Side-chain replacements in a nanobody against BolA

A tyrosine on a helix of the target lay where two nanobody loops, CDR2 and CDR3, came together, with basic residues around it and the edge of a strand nearby. The target was the DNA-binding transcriptional regulator BolA from Alphaproteobacteria. None of these binders was made or assayed, and all structures and binding effects were computed.

Target sequence: MNRKKRIESLLLKNFINWKFTVIDNSAQHSGHNNFDGTQETHFCIIIKKPFSSKDNRISIHRKIYKLLKDDFQNGLHALEIKIAN

Starting nanobody: EVQLVESGGGLVQAGGSLRLFCAASGFNVDDYSISWLRQAPGKRREWVALIGPDDQTYYADSVKDRFTISRDNAKNTVSLQMNSLKPEDTAIYFCARLDFGRLSRPVSDYHYWGQGTQVTVSS

Folding the sequences together gives this model.
């Protein structure tokens, strides 16, 4: 399972009935700044908070960061989280 | 206005320890990812350590197990404990903040910087 699919699986399990998009931006950032040849290093997550959720913005960020701790330790270099309306 | 002010740098013998402090104003350190980065003479600036808003910490391989990043939300500060210092750790150390919702190592993603504090490790 590649990193994109792994992230999607984690979001599905932990954000039940939320809409989200996982974007692999790694090709835009490959080159001189990544000497180890690591792939799937840059991701953006766009997540839409459902009307029924009482989570605030920082709690959503904290939950996603916690889910992706192992990924950030193992080749994920950059993550952007956008909360869509 | 967002401000970051580093302190705690100095001259230390190899094998020694230093603790750096980053005092933040204009935002809560609890809400953002904050990093230490460093620039050695003649070299490009490099990422050293990051603490996220969830208190997860990440380190460059070159400093892992020797450096510890931590946050004090009451004082609105981030610190870097540096143990087992080597001459290769000699650099200007910068505290820097990412935009809200970012977790990132590449230097180009950081837009809020302190002025830096000099650490010199002698043999």
């Amino acid at each position: 399972m590649n990193r994109k699919k792994r992230i999607e699986s984690l979001l599905l399990k932990n954000f039940i009935n939320w809409k989200f998009t996982v974007i692999d931006n790694s090709a835009q950032h490959s080159g001189h700044n990544n000497f180890d040849g690591t792939q799937e290093t840059h991701f953006c997550i766009i997540i839409k908070k459902p009307f029924s959720s009482k989570d605030n913005r920082i709690s959503i960020h904290r939950k996603i960061y916690k889910l992706l701790k192992d990924d950030f330790q193992n080749g994920l270099h950059a993550l952007e989280i956008k909360i869509a309306n | 206005e967002v401000q970051l002010v580093e302190s705690g740098g100095g001259l230390v013998q190899a094998g020694g320890s230093l603790r750096l402090f980053c005092a933040a104003s204009g935002f809560n350190v609890d809400d953002y990812s904050i990093s230490w980065l460093r620039q050695a003479p003649g070299k490009r600036r490099e990422w050293v350590a990051l603490i996220g808003p969830d208190d997860q910490t990440y380190y460059a391989d070159s400093v892992k197990d020797r450096f510890t990043i931590s946050r004090d939300n009451a004082k609105n500060t981030v610190s870097l404990q540096m143990n087992s210092l080597k001459p290769e750790d000699t650099a200007i150390y910068f505290c820097a903040r990412l935009d809200f919702g970012r977790l990132s190592r590449p230097v180009s993603d950081y837009h809020y910087w302190g002025q830096g504090t000099q650490v010199t490790v002698s043999s």

Numbering ran sequentially along each chain, without an antibody scheme. The binder's CDR1 and CDR2 met the target helix carrying Arg62, Tyr65 and Lys69, while CDR3 formed backbone hydrogen bonds with target His77, Leu79 and Ile81. Each step was built on and compared with the reference, the best design so far, initially the starting nanobody.

Step 1 made D55S+Q56S in CDR2. Binder Asp55 had no steady target contact, while Gln56 lay against target Lys69 and hydrogen-bonded to it. Predicted binding was reduced, and both replacements were dropped. The variant could not be placed reliably. Losing the glutamine's reach, or a negative charge near a basic helix, may have contributed.

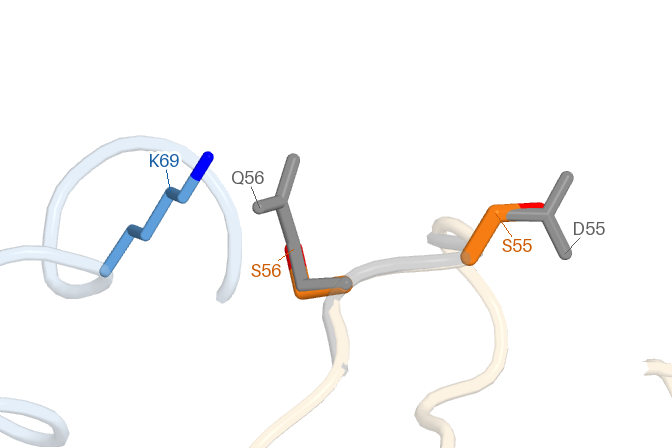
Q56S and D55S near target Lys69, overlaid on the reference pose, with old side chains gray, new ones orange and target residues blue. These views use one predicted model apiece and draw its polar contacts as dashes; only those that persist from model to model count as bonds in the text.

Step 2 tried D54F+R102H+R105F. Binder Asp54 rested on target Arg62 and Tyr65. Binder Arg102 touched target Glu80 and bonded through its backbone to Tyr65, while binder Arg105 lay on target Phe72 and hydrogen-bonded to the backbones of Phe72 and His77. The modelled interaction got weaker, so the reference stood. No dependable pose emerged, but phenylalanine could not have supplied the side-chain hydrogen bond of Arg105, one possible cost among several.

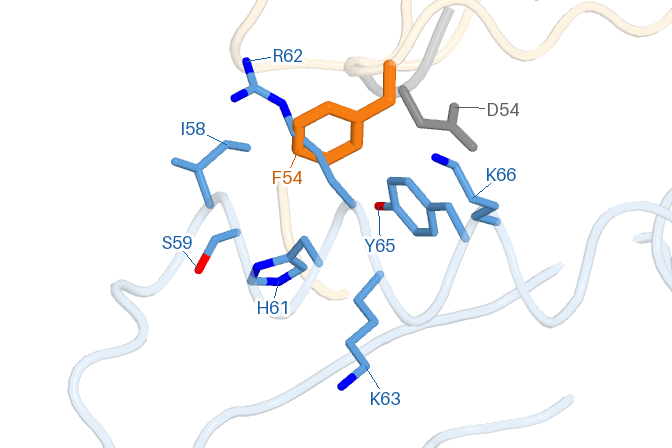
D54F overlaid on the reference pose, near target Arg62, Tyr65 and Lys66.

Step 3 combined D30A+S104N+R105H. Binder Asp30 made a salt bridge and a backbone hydrogen bond with target Arg62, Ser104 touched target Ala78, and Arg105 engaged target Phe72 and His77. Predicted affinity fell, and the set was discarded. The new geometry was uncertain. Alanine could not form the salt bridge, and histidine may have been too short to stand in for arginine.

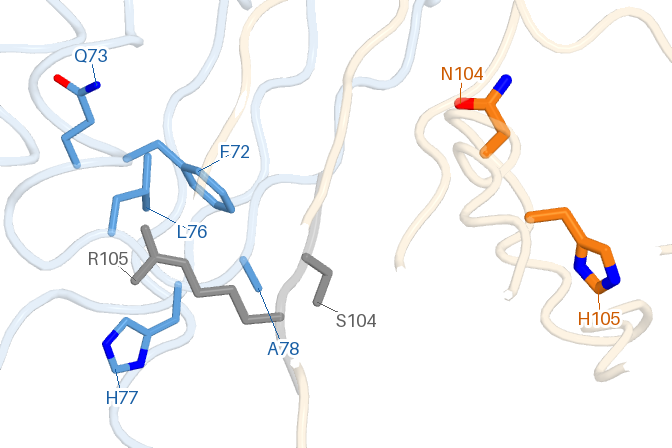
R105H and S104N superimposed on the reference pose, with target Phe72, His77 and Ala78.

Step 4 introduced S33Y+D54Y. Binder Ser33 only grazed target Tyr65, and Asp54 lay against target Arg62 and Tyr65. The pair reduced predicted binding and was not kept. The model did not settle on a placement, possibly because two added rings crowded the same stretch of helix.

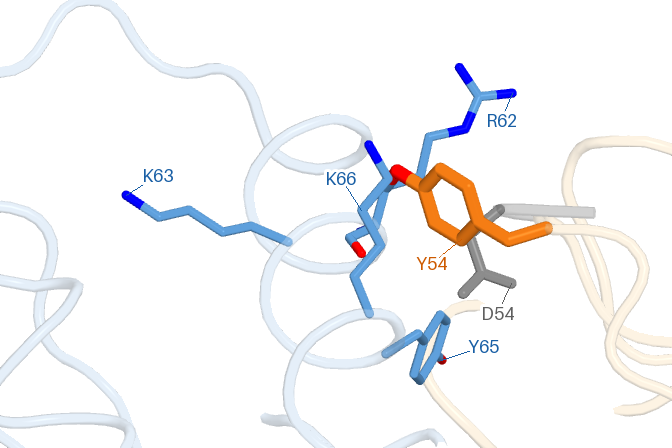
D54Y beside target Arg62, Lys63, Tyr65 and Lys66.

Step 5 paired Q56S+P106Y. Binder Gln56 hydrogen-bonded to target Lys69, and Pro106 in CDR3 rested on target His77. Predicted affinity rose sharply, and this variant became the reference. Binder Tyr106 lay against target His42, His77 and Ala78 and hydrogen-bonded to His77. Binder Ser56 still touched target Lys69 without the hydrogen bond, and Arg105 lost its packing against target Phe72. The tyrosine, offering both a broad ring and a polar group, seemed the likelier source of the gain, although it was not tried alone.

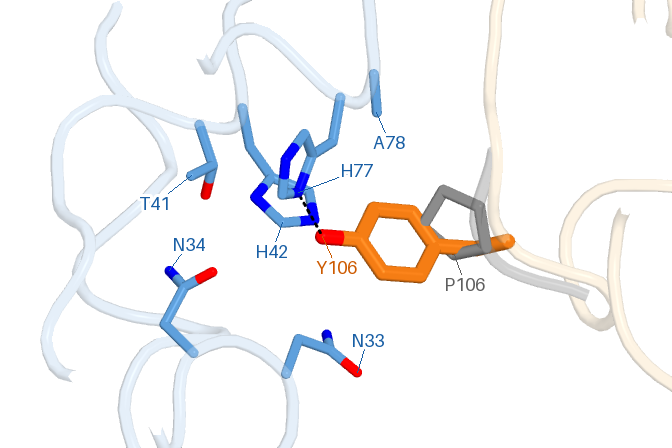
P106Y among target Thr41, His42, His77 and Ala78.

Step 6 made P53F+R105Y+Y106M. Binder Pro53 touched target Ile58 and Tyr65, with a backbone hydrogen bond to Arg62. Binder Arg105 bonded to target Phe72 and His77, and Tyr106 covered target His42, His77 and Ala78. The modelled interaction became much weaker, and the reference was retained. No trustworthy pose was found. Crowding at binder position 53 and lost side-chain hydrogen bonds in CDR3 were both plausible causes.

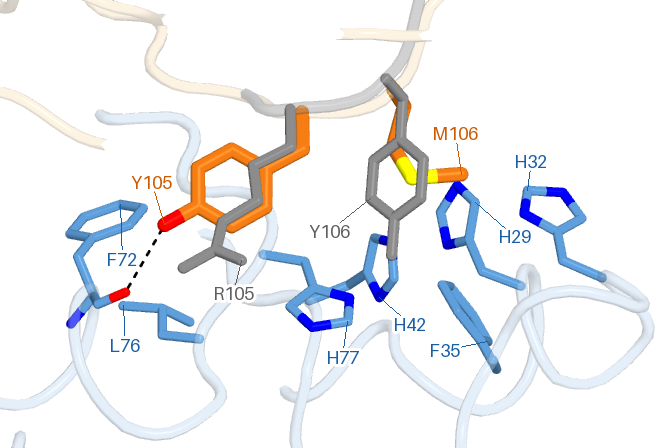
Y106M and R105Y with target Phe35, His42, Phe72 and His77.

Step 7 tried D31N+G52A+P53S. Binder Asp31 formed a salt bridge with target Arg62, Gly52 had no lasting contact, and Pro53 sat against target Ile58 and Tyr65. Predicted binding was improved, and all three replacements were carried forward. Binder Asn31 hydrogen-bonded to target Arg62 and touched Ile58, Ala52 brushed target Tyr65, and Ser53 kept the backbone bond to target Arg62 without the proline's packing. Binder Asp54 gained a hydrogen bond to the backbone of target Lys66, while Ser56 eased away from target Lys69. CDR2 may have settled more comfortably on the helix, but no single replacement could be credited.

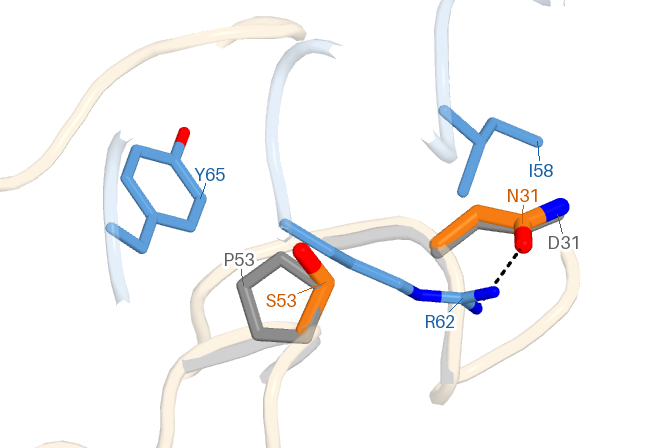
P53S and D31N beside target Ile58, Arg62 and Tyr65.

Step 8 introduced Y58L+S108D. Binder Tyr58 spanned target Lys69, Phe72 and Gln73, whereas Ser108 made no consistent contact. Predicted affinity fell steeply, and neither replacement was kept. The pose was unresolved. Leucine may have covered this end of the helix less well than a flat ring, though the added charge could also have mattered.

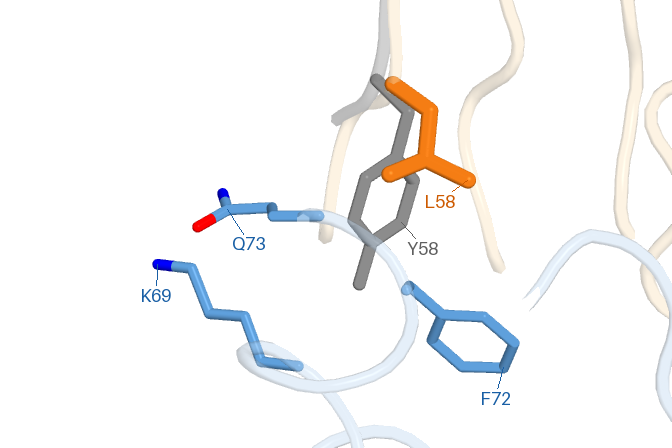
Y58L with target Lys69, Phe72 and Gln73.

Step 9 combined S56Q+Y106N. Binder Ser56 only skimmed target Lys69, while Tyr106 lay on target His42, His77 and Ala78. Predicted binding was greatly reduced, leaving the reference in place. The restored Gln56 packed against target Lys69, but binder Tyr58 lost its own contact with that lysine. Binder Asn106 hydrogen-bonded to target His42 and retained none of the ring's packing. This suggested that a hydrogen bond alone was a poor substitute for tyrosine, although position 56 had again changed alongside it.

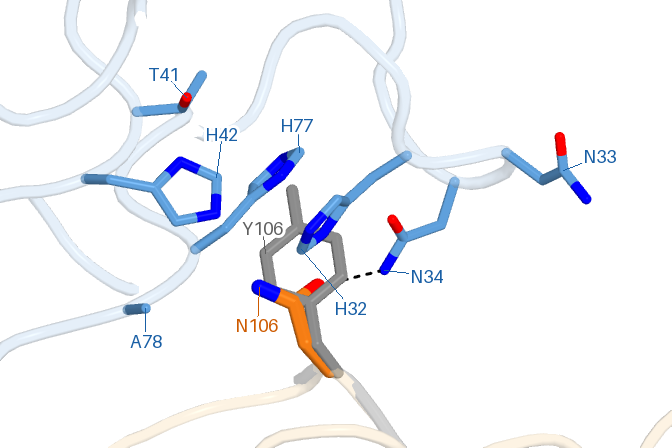
Y106N near target His42, His77 and Ala78.

Step 10 made S53Y+Y106H. Binder Ser53 bonded through its backbone to target Arg62, and Tyr106 sat against target His42, His77 and Ala78. The modelled interaction got far weaker, and the pair was set aside. New contacts could not be assigned with confidence. Histidine's smaller ring may have fitted less well, or the bulk at binder position 53 may have displaced CDR2.

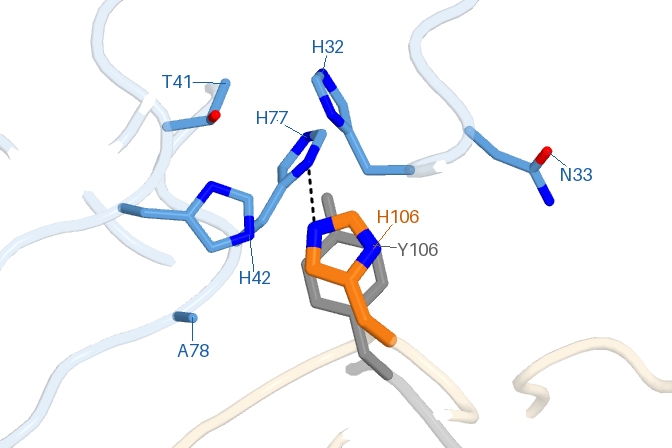
Y106H with target Thr41, His42, His77 and Ala78.

Step 11 tried D54Y+Y106K. Binder Asp54 touched target Arg62 and Tyr65 and bonded to the Lys66 backbone, while binder Tyr106 packed and hydrogen-bonded at target His77. A large fall in predicted affinity followed, and the reference stayed. The variant had no reliable pose. Removing an acid and adding a base probably suited this basic target poorly, quite apart from the changes in shape.

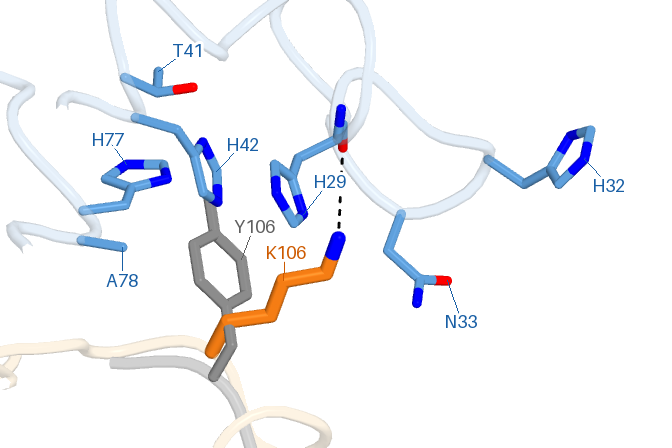
Y106K among target His29, His32, His42 and His77.

Step 12 introduced S53T+L103R+S104E. Binder Ser53 bonded to target Arg62, and Ser104 touched target Ala78. Binder Leu103 nestled against target Tyr65, Phe72 and Leu79 and paired with the Leu79 backbone. Predicted binding was much reduced, and the set was dropped. Placement was uncertain, but putting a charged arginine into that hydrophobic patch was a likely cost.

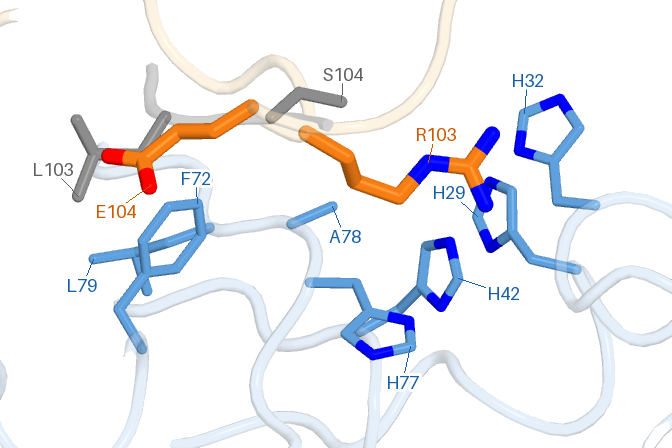
L103R and S104E overlaid on the reference pose, with target Phe72, His77, Ala78 and Leu79.

Step 13 combined D54W+R102K+Y106L. Binder Asp54 engaged target Arg62, Tyr65 and Lys66, Arg102 met target Tyr65 and Glu80, and Tyr106 covered target His42, His77 and Ala78. The modelled interaction weakened greatly, and nothing was carried forward. Without a credible pose, the cause remained open. Lysine preserved the charge, so the bulky tryptophan and the loss of the tyrosine seemed the likelier problems.

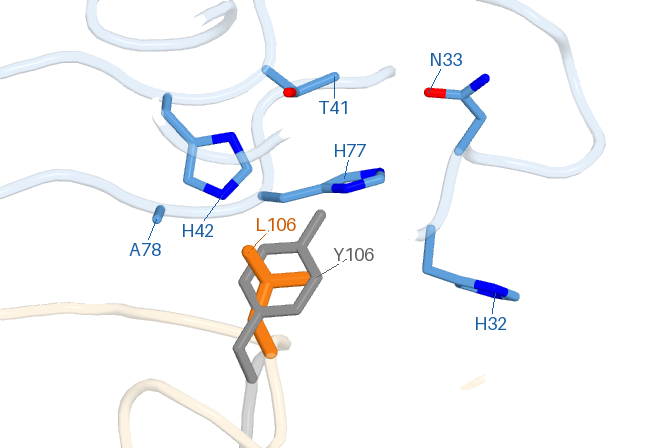
Y106L beside target His42, His77 and Ala78.

Step 14 made S53K+Y58N+R105L. Binder Ser53 bonded to target Arg62, Tyr58 lay across target Lys69, Phe72 and Gln73, and Arg105 packed and bonded at target Phe72 and His77. Predicted affinity dropped far below that of the reference, which was kept. The complex was not modelled confidently. Lysine may have been repelled by target Arg62, while the other replacements may have uncovered target Phe72.

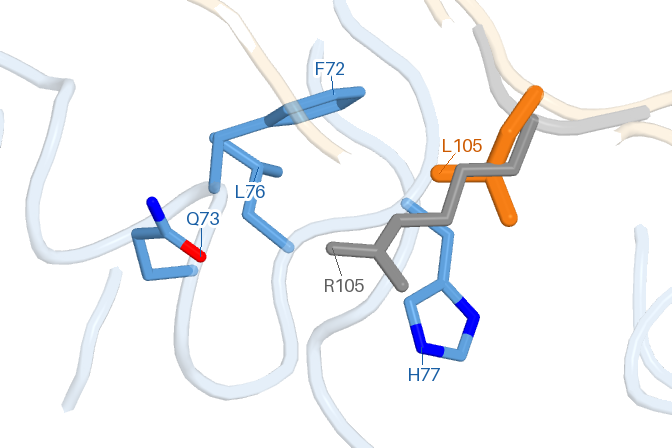
R105L superimposed on the reference pose, near target Phe72, Gln73, Leu76 and His77.

Step 15 tried I34V+F100L. Binder Ile34 had no steady target contact, and Phe100 rested on target Arg57, Ile58 and His61. The modelled interaction got stronger, making this variant the reference. Binder Leu100 touched the same target residues, and Val34 stayed out of the interface, so the contacts did not explain the gain. A closer fit of leucine or a shift within the nanobody was possible.

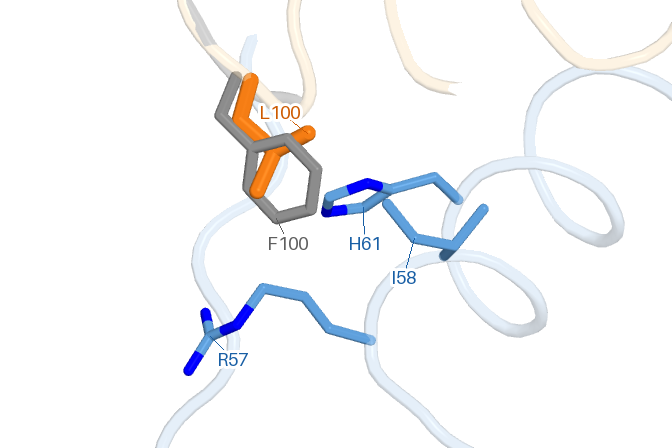
F100L with target Arg57, Ile58 and His61.

Step 16 paired S33L+D109V. Binder Ser33 had only a glancing contact with target Tyr65, as did binder Asp109 with target Ala78. Predicted binding was sharply reduced, and both were discarded. No clear pose remained, and such light contacts hardly accounted for the loss. These polar residues may have helped to shape the binder's loops.

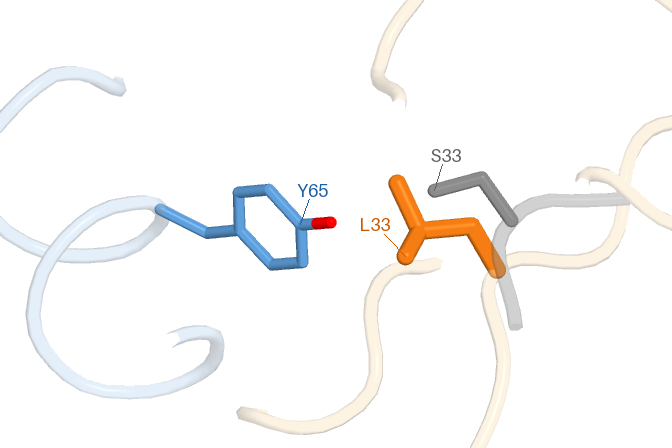
S33L beside target Tyr65.

Step 17 applied S33Y+D54Y, the pair from step 4, to the current reference. Binder Ser33 still grazed target Tyr65, and Asp54 now bonded to the target Lys66 backbone as well as touching Arg62 and Tyr65. Predicted affinity fell by a wide margin, and the reference held. The pose was again uncertain. Crowding remained a plausible reason, this time with a hydrogen bond also at stake.

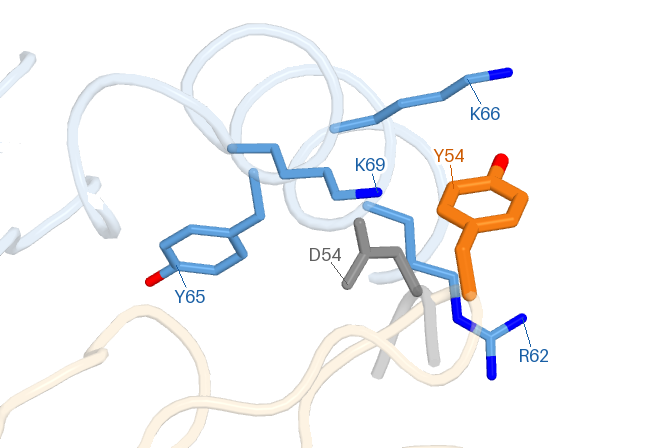
D54Y near target Arg62, Tyr65, Lys66 and Lys69.

The best design was the one from step 15, carrying D31N+I34V+G52A+P53S+Q56S+F100L+P106Y. Its predicted binding was greatly improved over the start, and its interface was modelled with confidence.

Final nanobody: EVQLVESGGGLVQAGGSLRLFCAASGFNVDNYSVSWLRQAPGKRREWVALIASDDSTYYADSVKDRFTISRDNAKNTVSLQMNSLKPEDTAIYFCARLDLGRLSRYVSDYHYWGQGTQVTVSS

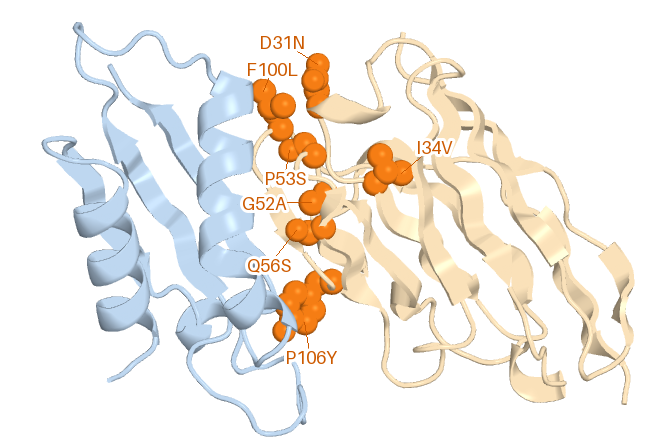
The whole final complex, with the target pale blue, the binder pale orange and side chains that differ from the start as orange spheres.

The predictions favored a CDR3 whose backbone at Gly101, Leu103 and Arg105 paired with target Ile81, Leu79 and His77. On that frame, they favored leucine at binder position 103 against target Tyr65, Phe72 and Leu79, arginine at 105 reaching the target Phe72 backbone, and tyrosine at 106 against target Phe35, His42, His77 and Ala78. A hydrophobic side chain at binder position 100 covered target Arg57, Ile58 and His61 and did not need to be aromatic. Along the helix, the preferred binder had polar residues at 30 and 31 facing target Arg62, small ones at 33, 52 and 53, aspartate at 54, and tyrosine at 58 over target Lys69 and Phe72.

The predictions disfavored variants with bulky side chains at binder positions 33, 53 or 54, charges at 103 and 104, or replacements of Tyr58, Arg105 or Tyr106. Because every step changed several residues, and most losing variants lacked a reliable pose, each of these preferences remained an inference from combinations.